# Tuning an antibody against an iron-molybdenum cofactor biosynthesis domain

The target is a dinitrogenase iron-molybdenum cofactor biosynthesis domain-containing protein from Nautiliaceae, or possibly one domain of it. The site spans helices, strands and loops, and offers an antibody Fv a hydrophobic patch, acidic side chains and exposed backbone.

Target sequence: MKTILLVKDGELADYPADILVDGEVRKSYNLEFECEKTGAEMVVGRSMPSMMIKKLRDNGIIFVKLNSIDELEGLEIDVNLPDEFRNKRGWKCGKKGF

Starting antibody: VH: QVQLQQSGADLVRPGASVKLSCTASGFTVSKRYMHWVKQRPEQGLEWIGRIHPKKGDIKYAPKFQDKATLTADTSSNTAYLQLSSLTSEDTAVYYCGRSSYFDSWGQGTTLTVSS VL: DIVMTQSQKLMSTSVGDRVSITCKASQIVKFYLAWYQQKPGQSPKPLIYLAYLQHTGVPDRFTGSGSGTDFTLTINNVQSDDLADYFCLQTRSDPYTFGAGTKLELK

Structure prediction before any mutation:
């Protein structure tokens, strides 16, 4: 299932936001059109207005609310994260080093 | 409201071809993935494939690669399943569906291949 | 191909009971699993998608759980309208594959 992420500054964001799709971040002026263009059937973000969620659902597009990028990995959501998203929170071994 | 209206029941002879239709209302077929499923009592539900007309993305299950052809017509907002070289094994109910999780299903088309 | 196994072909229950229908994948499917209800002569109706999320209009007594390969559809407070066939579907890998179904019937 092709997935679009709502993103800001290397993290999940509230709608409206830039999008991450196919490993690339870009601006979006029409999320439904981005789903059409990419074939995405799922949008992941921190929040979205209920009317927008309904609009997506009426067009066969699921919204999944997550609080952070870490929850993507915990739920095993398939996305191609750029290195800047991993590097921002994924320093080696956390506090140990490192 | 989203609806998928399929073509009526069809009775065909072995060796023929048939084209089943699935007309959408409440959304634009060319802008979404459309899927097809075959159902038989003893074999259950089998995924045939999907099409995204605008992206030009078409995928078939291996067992249907030489049997099925998926197309769509934007002007009529209709997806099609064509089945070729029909045999008694093609006697089934065929469903169309929207999206990978089938949030909407057509009512089904019964195809009978009479020997 | 990923084989989806519903080990219980038939389950008997009573109105008001709690029923758990299982589905096991031959490979990890993550959360890309859906549940459907089908009654005779009807098309399947969506119940649960992404292993956990209720489809629009589905009563709260239908819940999905599980991860990786082992998934469960739970029906709390079974009602007579819930007597049907129940199928799982994996959408992680092509070809998409369905479970053979579990028929829920009244004792």
């Amino acid at each position: 299932m092709k997935t679009i992420l709502l993103v800001k500054d290397g993290e999940l964001a509230d709608y409206p936001a830039d999008i991450l799709v196919d490993g690339e971040v870009r601006k979006s002026y029409n999320l439904e059109f981005e789903c059409e263009k990419t074939g995405a059937e799922m949008v992941v973000g921190r929040s979205m207005p209920s009317m927008m969620i309904k609009k997506l659902r009426d067009n066969g597009i699921i919204f999944v609310k997550l609080n952070s990028i870490d929850e993507l990995e915990g739920l095993e959501i398939d996305v191609n994260l750029p290195d800047e998203f991993r590097n921002k929170r994924g320093w080696k071994c956390g506090k140990k080093g490192f | 409201q989203v609806q998928l209206q399929q073509s009526g029941a069809d009775l065909v002879r072995p060796g023929a071809s048939v084209k089943l239709s699935c007309t959408a209302s409440g959304f634009t077929v060319s802008k979404r993935y459309m899927h097809w499923v075959k159902q038989r009592p003893e074999q259950g539900l089998e995924w045939i494939g999907r099409i995204h007309p605008k992206k030009g993305d078409i995928k078939y299950a291996p067992k249907f690669q030489d049997k099925a052809t998926l197309t769509a017509d934007t002007s009529s907002n209709t997806a099609y399943l064509q089945l070729s070289s029909l045999t008694s094994e093609d006697t089934a109910v065929y469903y169309c569906g929207r999206s990978s999780y089938f949030d909407s299903w057509g009512q089904g088309t019964t195809l009978t291949v009479s020997s | 191909d990923i084989v989806m196994t519903q080990s219980q072909k038939l389950m008997s229950t009573s109105v008001g009971d709690r029923v758990s229908i299982t589905c096991k994948a031959s490979q990890i499917v993550k959360f890309y699993l859906a549940w459907y209800q089908q009654k005779p002569g009807q098309s399947p109706k969506p119940l649960i998608y992404l292993a956990y999320l209720q489809h629009t209009g589905v009563p709260d007594r239908f819940t999905g759980s599980g991860s990786g390969t082992d998934f469960t559809l739970t029906i709390n407070n079974v009602q007579s309208d819930d007597l049907a066939d129940y199928f799982c579907l994996q959408t992680r890998s092509d070809p998409y594959t369905f479970g053979a179904g579990t028929k829920l019937e009244l004792k």

Heavy and light chain residues carry the prefixes H: and L:, and unprefixed residues belong to the target. Numbering runs sequentially along each chain. The hydrophobic patch includes M1, M42 and I62, and the acids include E36, E41, E76 and D78.

Every structure and outcome here is predicted, with no binding measurements involved. Each trial alters the parent sequence, meaning the best design so far.

## Trial 1: H:S99T

Q: What does an extra methyl group do in CDR-H3?

A: H:S99T is predicted to be helpful and joins the parent sequence. Serine hydrogen-bonds to the G60 backbone, whereas threonine rests against E41 and G60. Filling that space may be worth more than the bond.

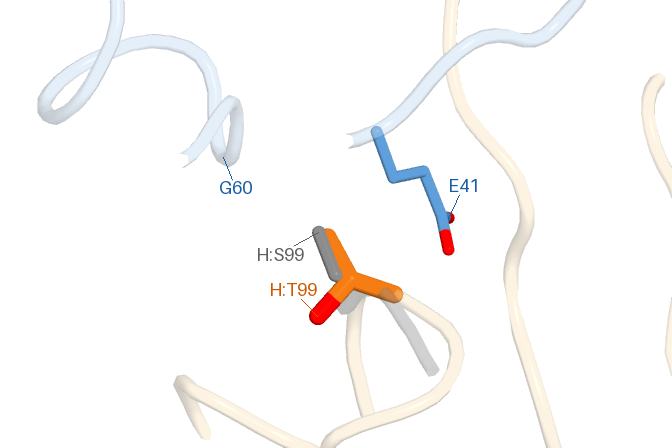
H:S99T, with the old side chain in gray, the new one in orange and target residues E41 and G60 in blue. In every panel, a dashed line is a polar contact in that particular model; the text follows the consensus of the predictions, so the two can differ.

## Trial 2: H:R98H

Q: How does histidine compare with arginine in CDR-H3?

A: H:R98H is predicted to be harmful and is dropped. Arginine hydrogen-bonds to the D58 backbone and lies against N59, while the shorter histidine only grazes N59 and G60. R57 also trades its hydrogen bond with H:T56's light-chain counterpart, L:T56, for a salt bridge with H:D103.

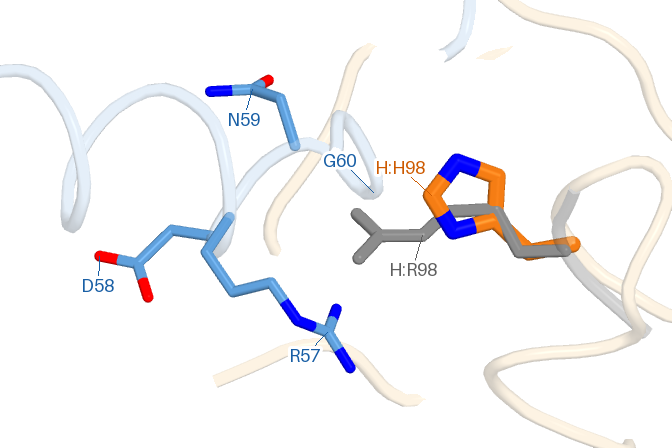
H:R98H beside target residues R57 to G60.

## Trial 3: L:L53N

Q: What if a CDR-L2 leucine turns polar?

A: L:L53N is predicted to be harmless but no gain, so the parent sequence stands. Leucine only brushes I62 and V64, so little is probably lost when asparagine makes no lasting contact.

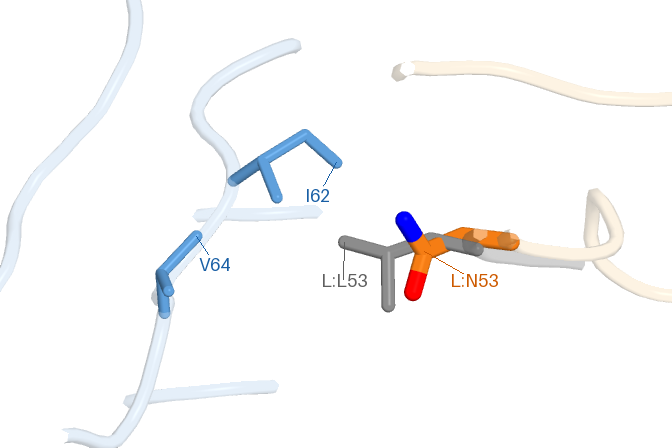
L:L53N near target residues I62 and V64.

## Trial 4: H:T99S/L:K30R

Q: What happens when serine returns to CDR-H3 and arginine enters CDR-L1?

A: The pair is predicted to be severely damaging and is discarded. Serine loosens the packing on E41 and G60, and the salt bridge from light position 30 moves from D78 to E76. Undoing the first trial probably contributes, but the shares cannot be separated.

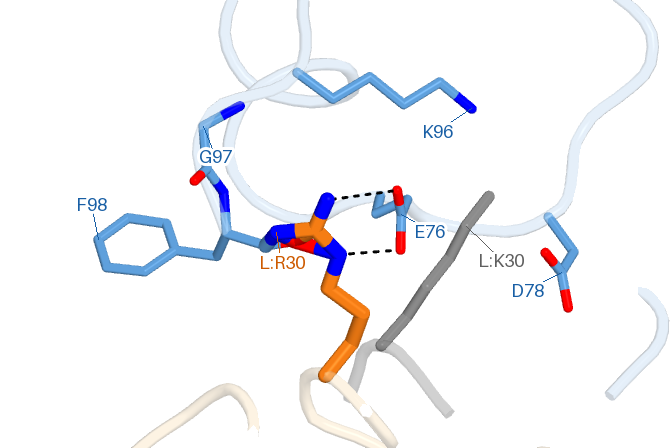
L:K30R with target residues including E76 and D78.

## Trial 5: L:Y49G

Q: What comes of replacing a framework tyrosine with glycine?

A: Predicted to be harmful, L:Y49G is left out. Tyrosine hydrogen-bonds to R57 and leans on R57 and I62. Glycine has no side chain to do either job.

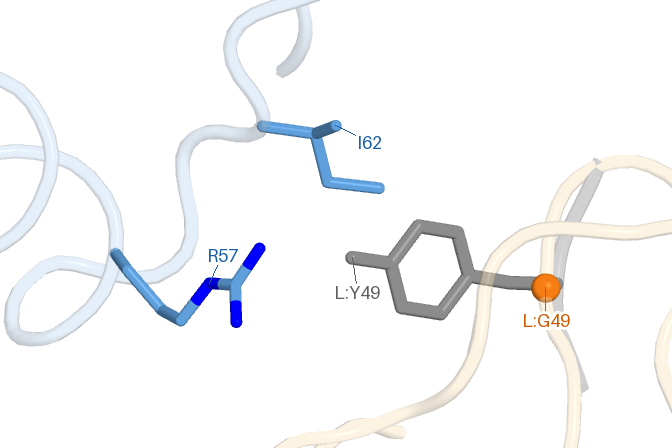
L:Y49G beside target residues R57 and I62.

## Trial 6: L:Y32D

Q: How does an acid fare in place of a CDR-L1 tyrosine?

A: L:Y32D is predicted to be damaging, so tyrosine stays. It covers M1 and D78 and hydrogen-bonds to the D78 backbone. Aspartate keeps none of this, and D78 may repel its negative charge.

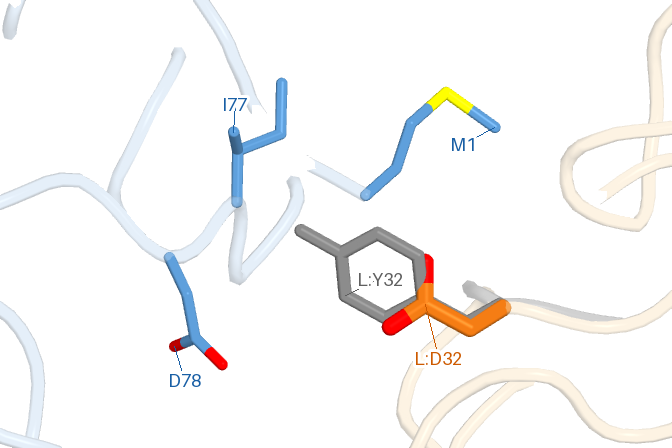
L:Y32D with target residues M1, I77 and D78.

## Trial 7: H:Y101F

Q: What if the CDR-H3 tyrosine loses its hydroxyl?

A: H:Y101F is predicted to be advantageous and is carried forward. The hydrogen bond to the G60 backbone disappears, but the ring keeps M1 and I62 and adds E41, while L:L50 eases off M1 and I62. A nonpolar ring may settle better on this largely hydrophobic surface.

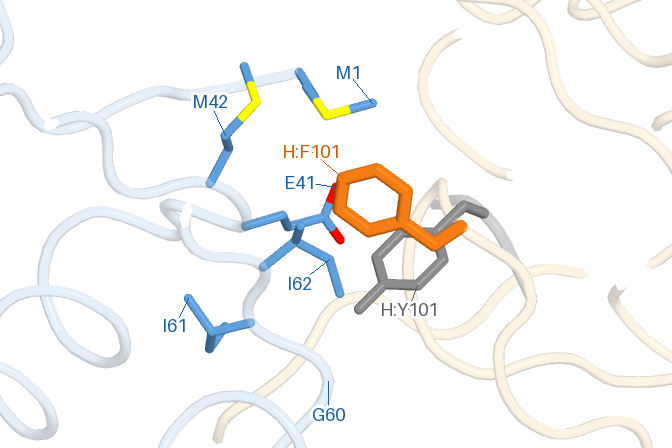
H:Y101F among target residues including M1, E41, G60 and I62.

## Trial 8: H:R98I/H:F101I

Q: How does a pair of isoleucines suit CDR-H3?

A: Together they are predicted to be very harmful, and neither is kept. H:I98 lets go of D58 and N59, and H:I101 retains I62 but loses M1 and E41. New polar contacts with R57 apparently cannot compensate.

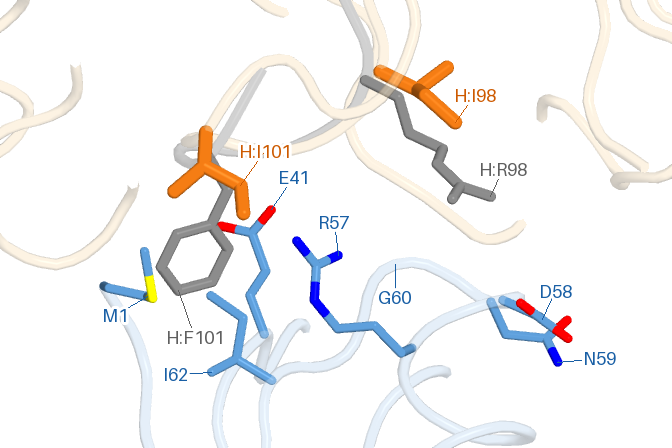
H:R98I/H:F101I with target residues including M1, E41, D58, N59 and I62.

## Trial 9: H:F101P

Q: What does proline do at heavy position 101?

A: H:F101P is predicted to be severely damaging and is rejected. The complex cannot be modelled reliably, so there are no new contacts to inspect. Proline removes the aromatic ring from M1, E41 and I62 and may also distort the loop.

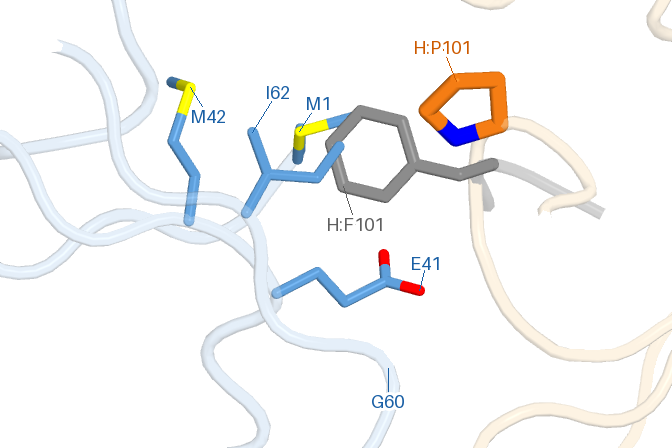
H:F101P with target residues including M1, E41 and I62.

## Trial 10: H:R98K

Q: How does lysine compare with arginine, given their shared charge?

A: The change is predicted to be very harmful, and arginine remains. No trustworthy binding arrangement emerges. Charge alone seems insufficient, perhaps because arginine's guanidinium group is better shaped to bond with the D58 backbone.

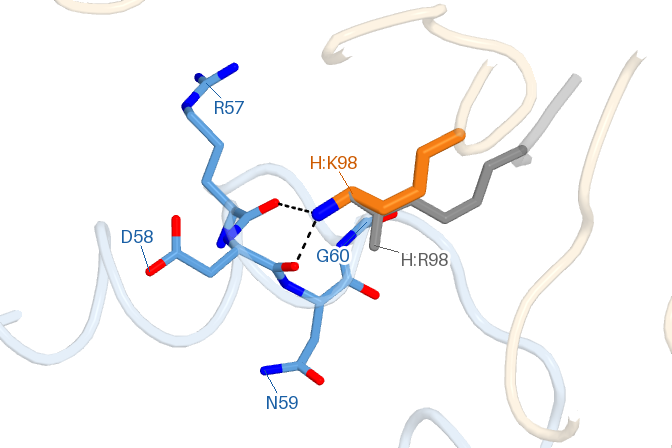
H:R98K with target residues R57 to G60.

## Trial 11: H:R98L/L:F31L

Q: What if leucine enters both CDR-H3 and CDR-L1?

A: This combination is predicted to be damaging and is set aside. H:L98 loses D58 and N59, while L:L31 holds L75 and I77 but gives up M42. Either loss could matter.

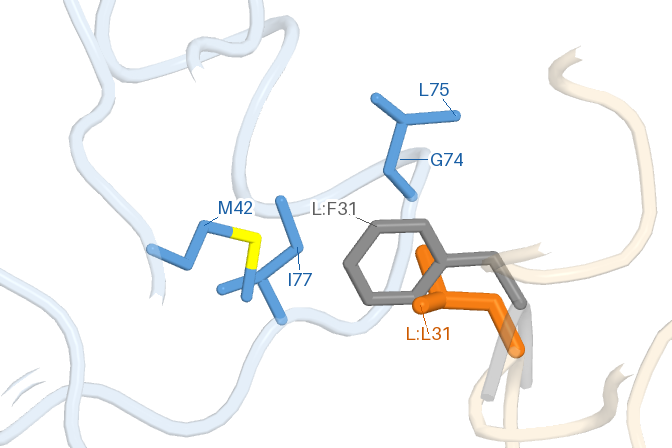
L:F31L near target residues M42, G74, L75 and I77.

## Trial 12: H:R98N

Q: How does a neutral hydrogen-bond donor fare at heavy position 98?

A: H:R98N is predicted to be highly damaging, leaving the parent sequence unchanged. Asparagine is probably too short to reach D58 and N59, and it finds no other stable partner. Neighboring H:T99 also loses E41.

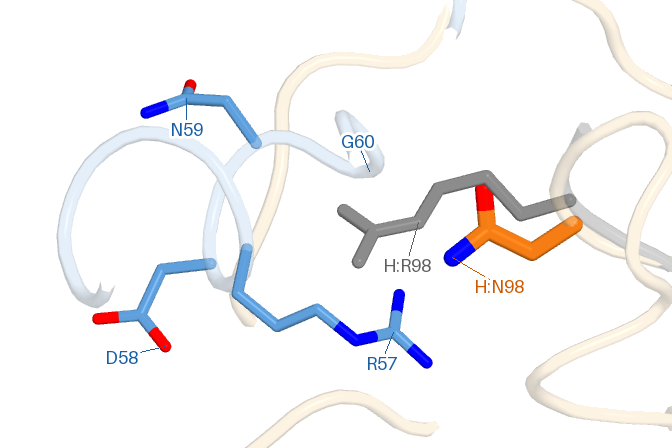
H:R98N beside target residues R57 to G60.

## Trial 13: H:Y33F/H:S100Y

Q: What follows when CDR-H1 loses a hydroxyl and CDR-H3 gains a ring?

A: The pair is predicted to be harmful and is not adopted. H:F33 leaves G39 and bonds to E41 through its own backbone. H:Y100 keeps serine's backbone hydrogen bond to E41 but loses the side-chain one. That loss may matter, though neither change is tested alone.

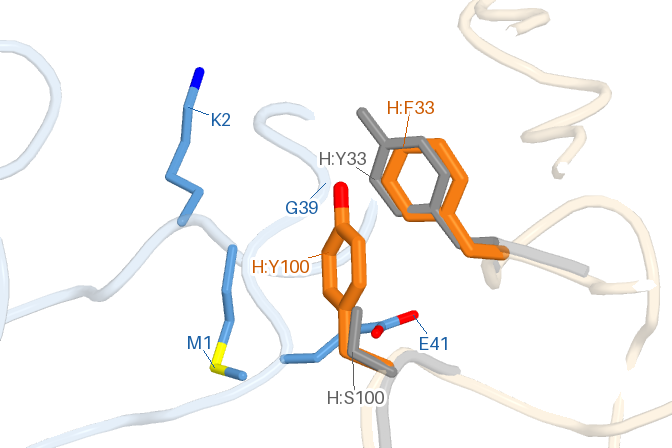
H:Y33F/H:S100Y with target residues M1, K2, G39 and E41.

## Trial 14: H:R32N

Q: What if asparagine replaces the CDR-H1 arginine?

A: Predicted to be severely harmful, H:R32N is discarded. Arginine hydrogen-bonds to the backbone and side chain of N59. Asparagine bonds to the M1 backbone instead, and CDR-H3 loses packing on N59 and E41, suggesting that the antibody shifts.

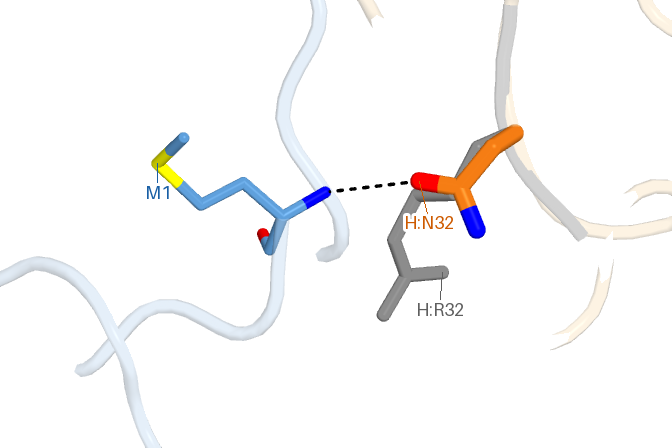
H:R32N near target residue M1, with the old binder overlaid on the new pose.

## Trial 15: H:K31R

Q: Does the choice of positive residue matter at heavy position 31?

A: H:K31R is predicted to be tolerated, with no real change, and lysine stays. Either residue lies along E36 and forms a salt bridge with it.

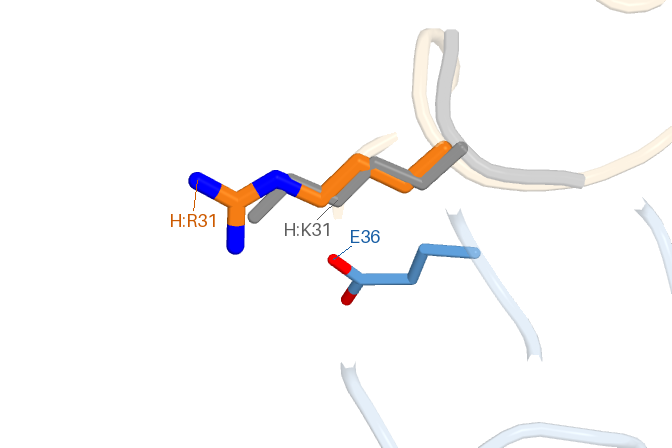
H:K31R beside target residue E36.

## Trial 16: L:L50R

Q: What does a long, charged side chain do in CDR-L2?

A: L:L50R is predicted to be damaging and is dropped. Leucine skims M42, I62 and V64, whereas arginine presses on I62 and hydrogen-bonds to the L75 backbone. These gains do not explain the result. The cost may lie in putting charge on a hydrophobic patch, or in L:F31 losing M42.

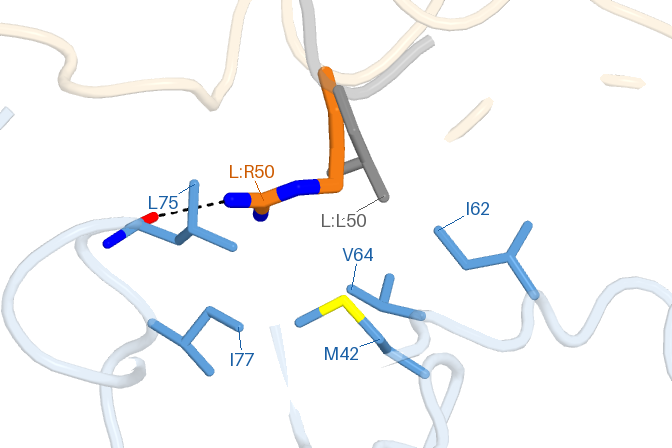
L:L50R among target residues M42, I62, V64, L75 and I77.

## Trial 17: H:Y33Q/L:F31N

Q: What if aromatic rings in CDR-H1 and CDR-L1 become amides?

A: The pair is predicted to be helpful, and both enter the parent sequence. H:Q33 merely brushes E41, where tyrosine touches both G39 and E41. L:N31 gives up M42 and I77 but sits against L75 and E76, hydrogen-bonding to the backbone of each. Those bonds could outweigh the lost packing, though neither change can be credited alone.

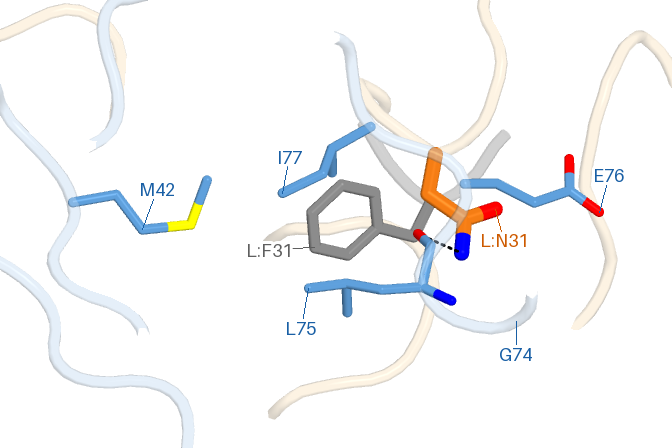
L:F31N with target residues M42 and G74 to I77.

## Trial 18: H:K54H

Q: How does histidine serve in place of a CDR-H2 lysine?

A: H:K54H is predicted to be harmless without being an improvement, so lysine is retained. Histidine still touches E36, and its hydrogen bond seems to stand in for the salt bridge.

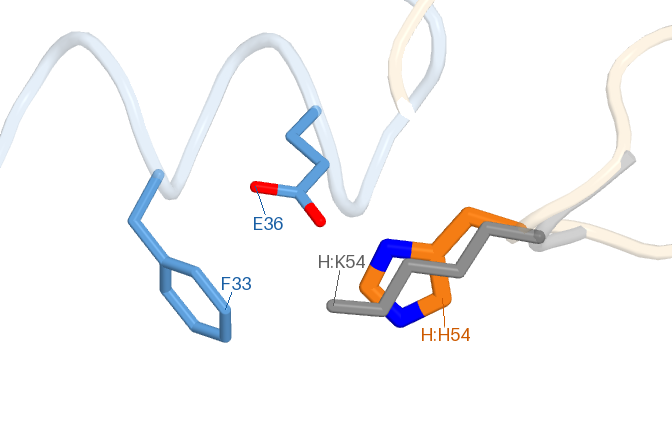
H:K54H near target residues F33 and E36.

## The resulting design: H:Y33Q/H:S99T/H:Y101F/L:F31N

The best design comes from trial 17. Together, its changes are predicted to be highly advantageous over the start, and its interface is modelled with confidence.

Final antibody: VH: QVQLQQSGADLVRPGASVKLSCTASGFTVSKRQMHWVKQRPEQGLEWIGRIHPKKGDIKYAPKFQDKATLTADTSSNTAYLQLSSLTSEDTAVYYCGRTSFFDSWGQGTTLTVSS VL: DIVMTQSQKLMSTSVGDRVSITCKASQIVKNYLAWYQQKPGQSPKPLIYLAYLQHTGVPDRFTGSGSGTDFTLTINNVQSDDLADYFCLQTRSDPYTFGAGTKLELK

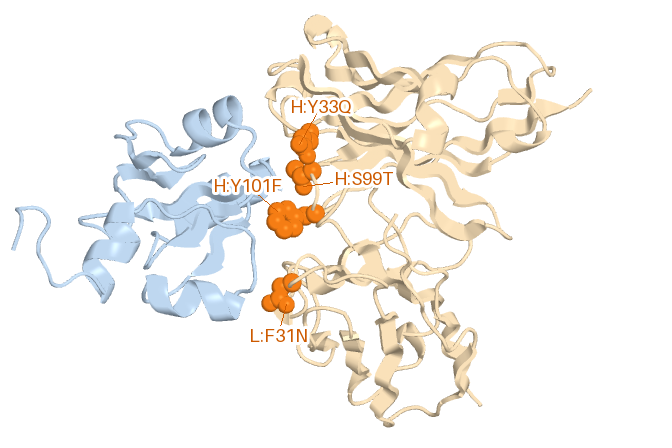
The whole final complex, with the target in pale blue, the binder in pale orange and the changed side chains as orange spheres.

## What this target wants from a binder

The predictions favor arginines at H:R32 and H:R98, which reach the backbone between R57 and N59. In the rest of CDR-H3, they favor H:T99 against E41 and G60, the small hydroxyl of H:S100 bonded to E41, and the nonpolar ring of H:F101 over M1 and I62.

On the light chain, they favor the aromatic L:Y32 on M1 and D78 and L:Y49 on I62. They also favor the amide L:N31 along the L75 and E76 backbone, at least when paired with H:Q33. Positive residues meet the acids, with L:K30 and L:R92 at D78 and H:K31 and H:K54 at E36, where conservative swaps appear tolerated.

The predictions argue against replacing H:R32 or H:R98, the latter even with lysine, and against stripping the rings from H:F101, L:Y32 or L:Y49. They also disfavor an acid facing D78 and an arginine over the hydrophobic patch at light position 50.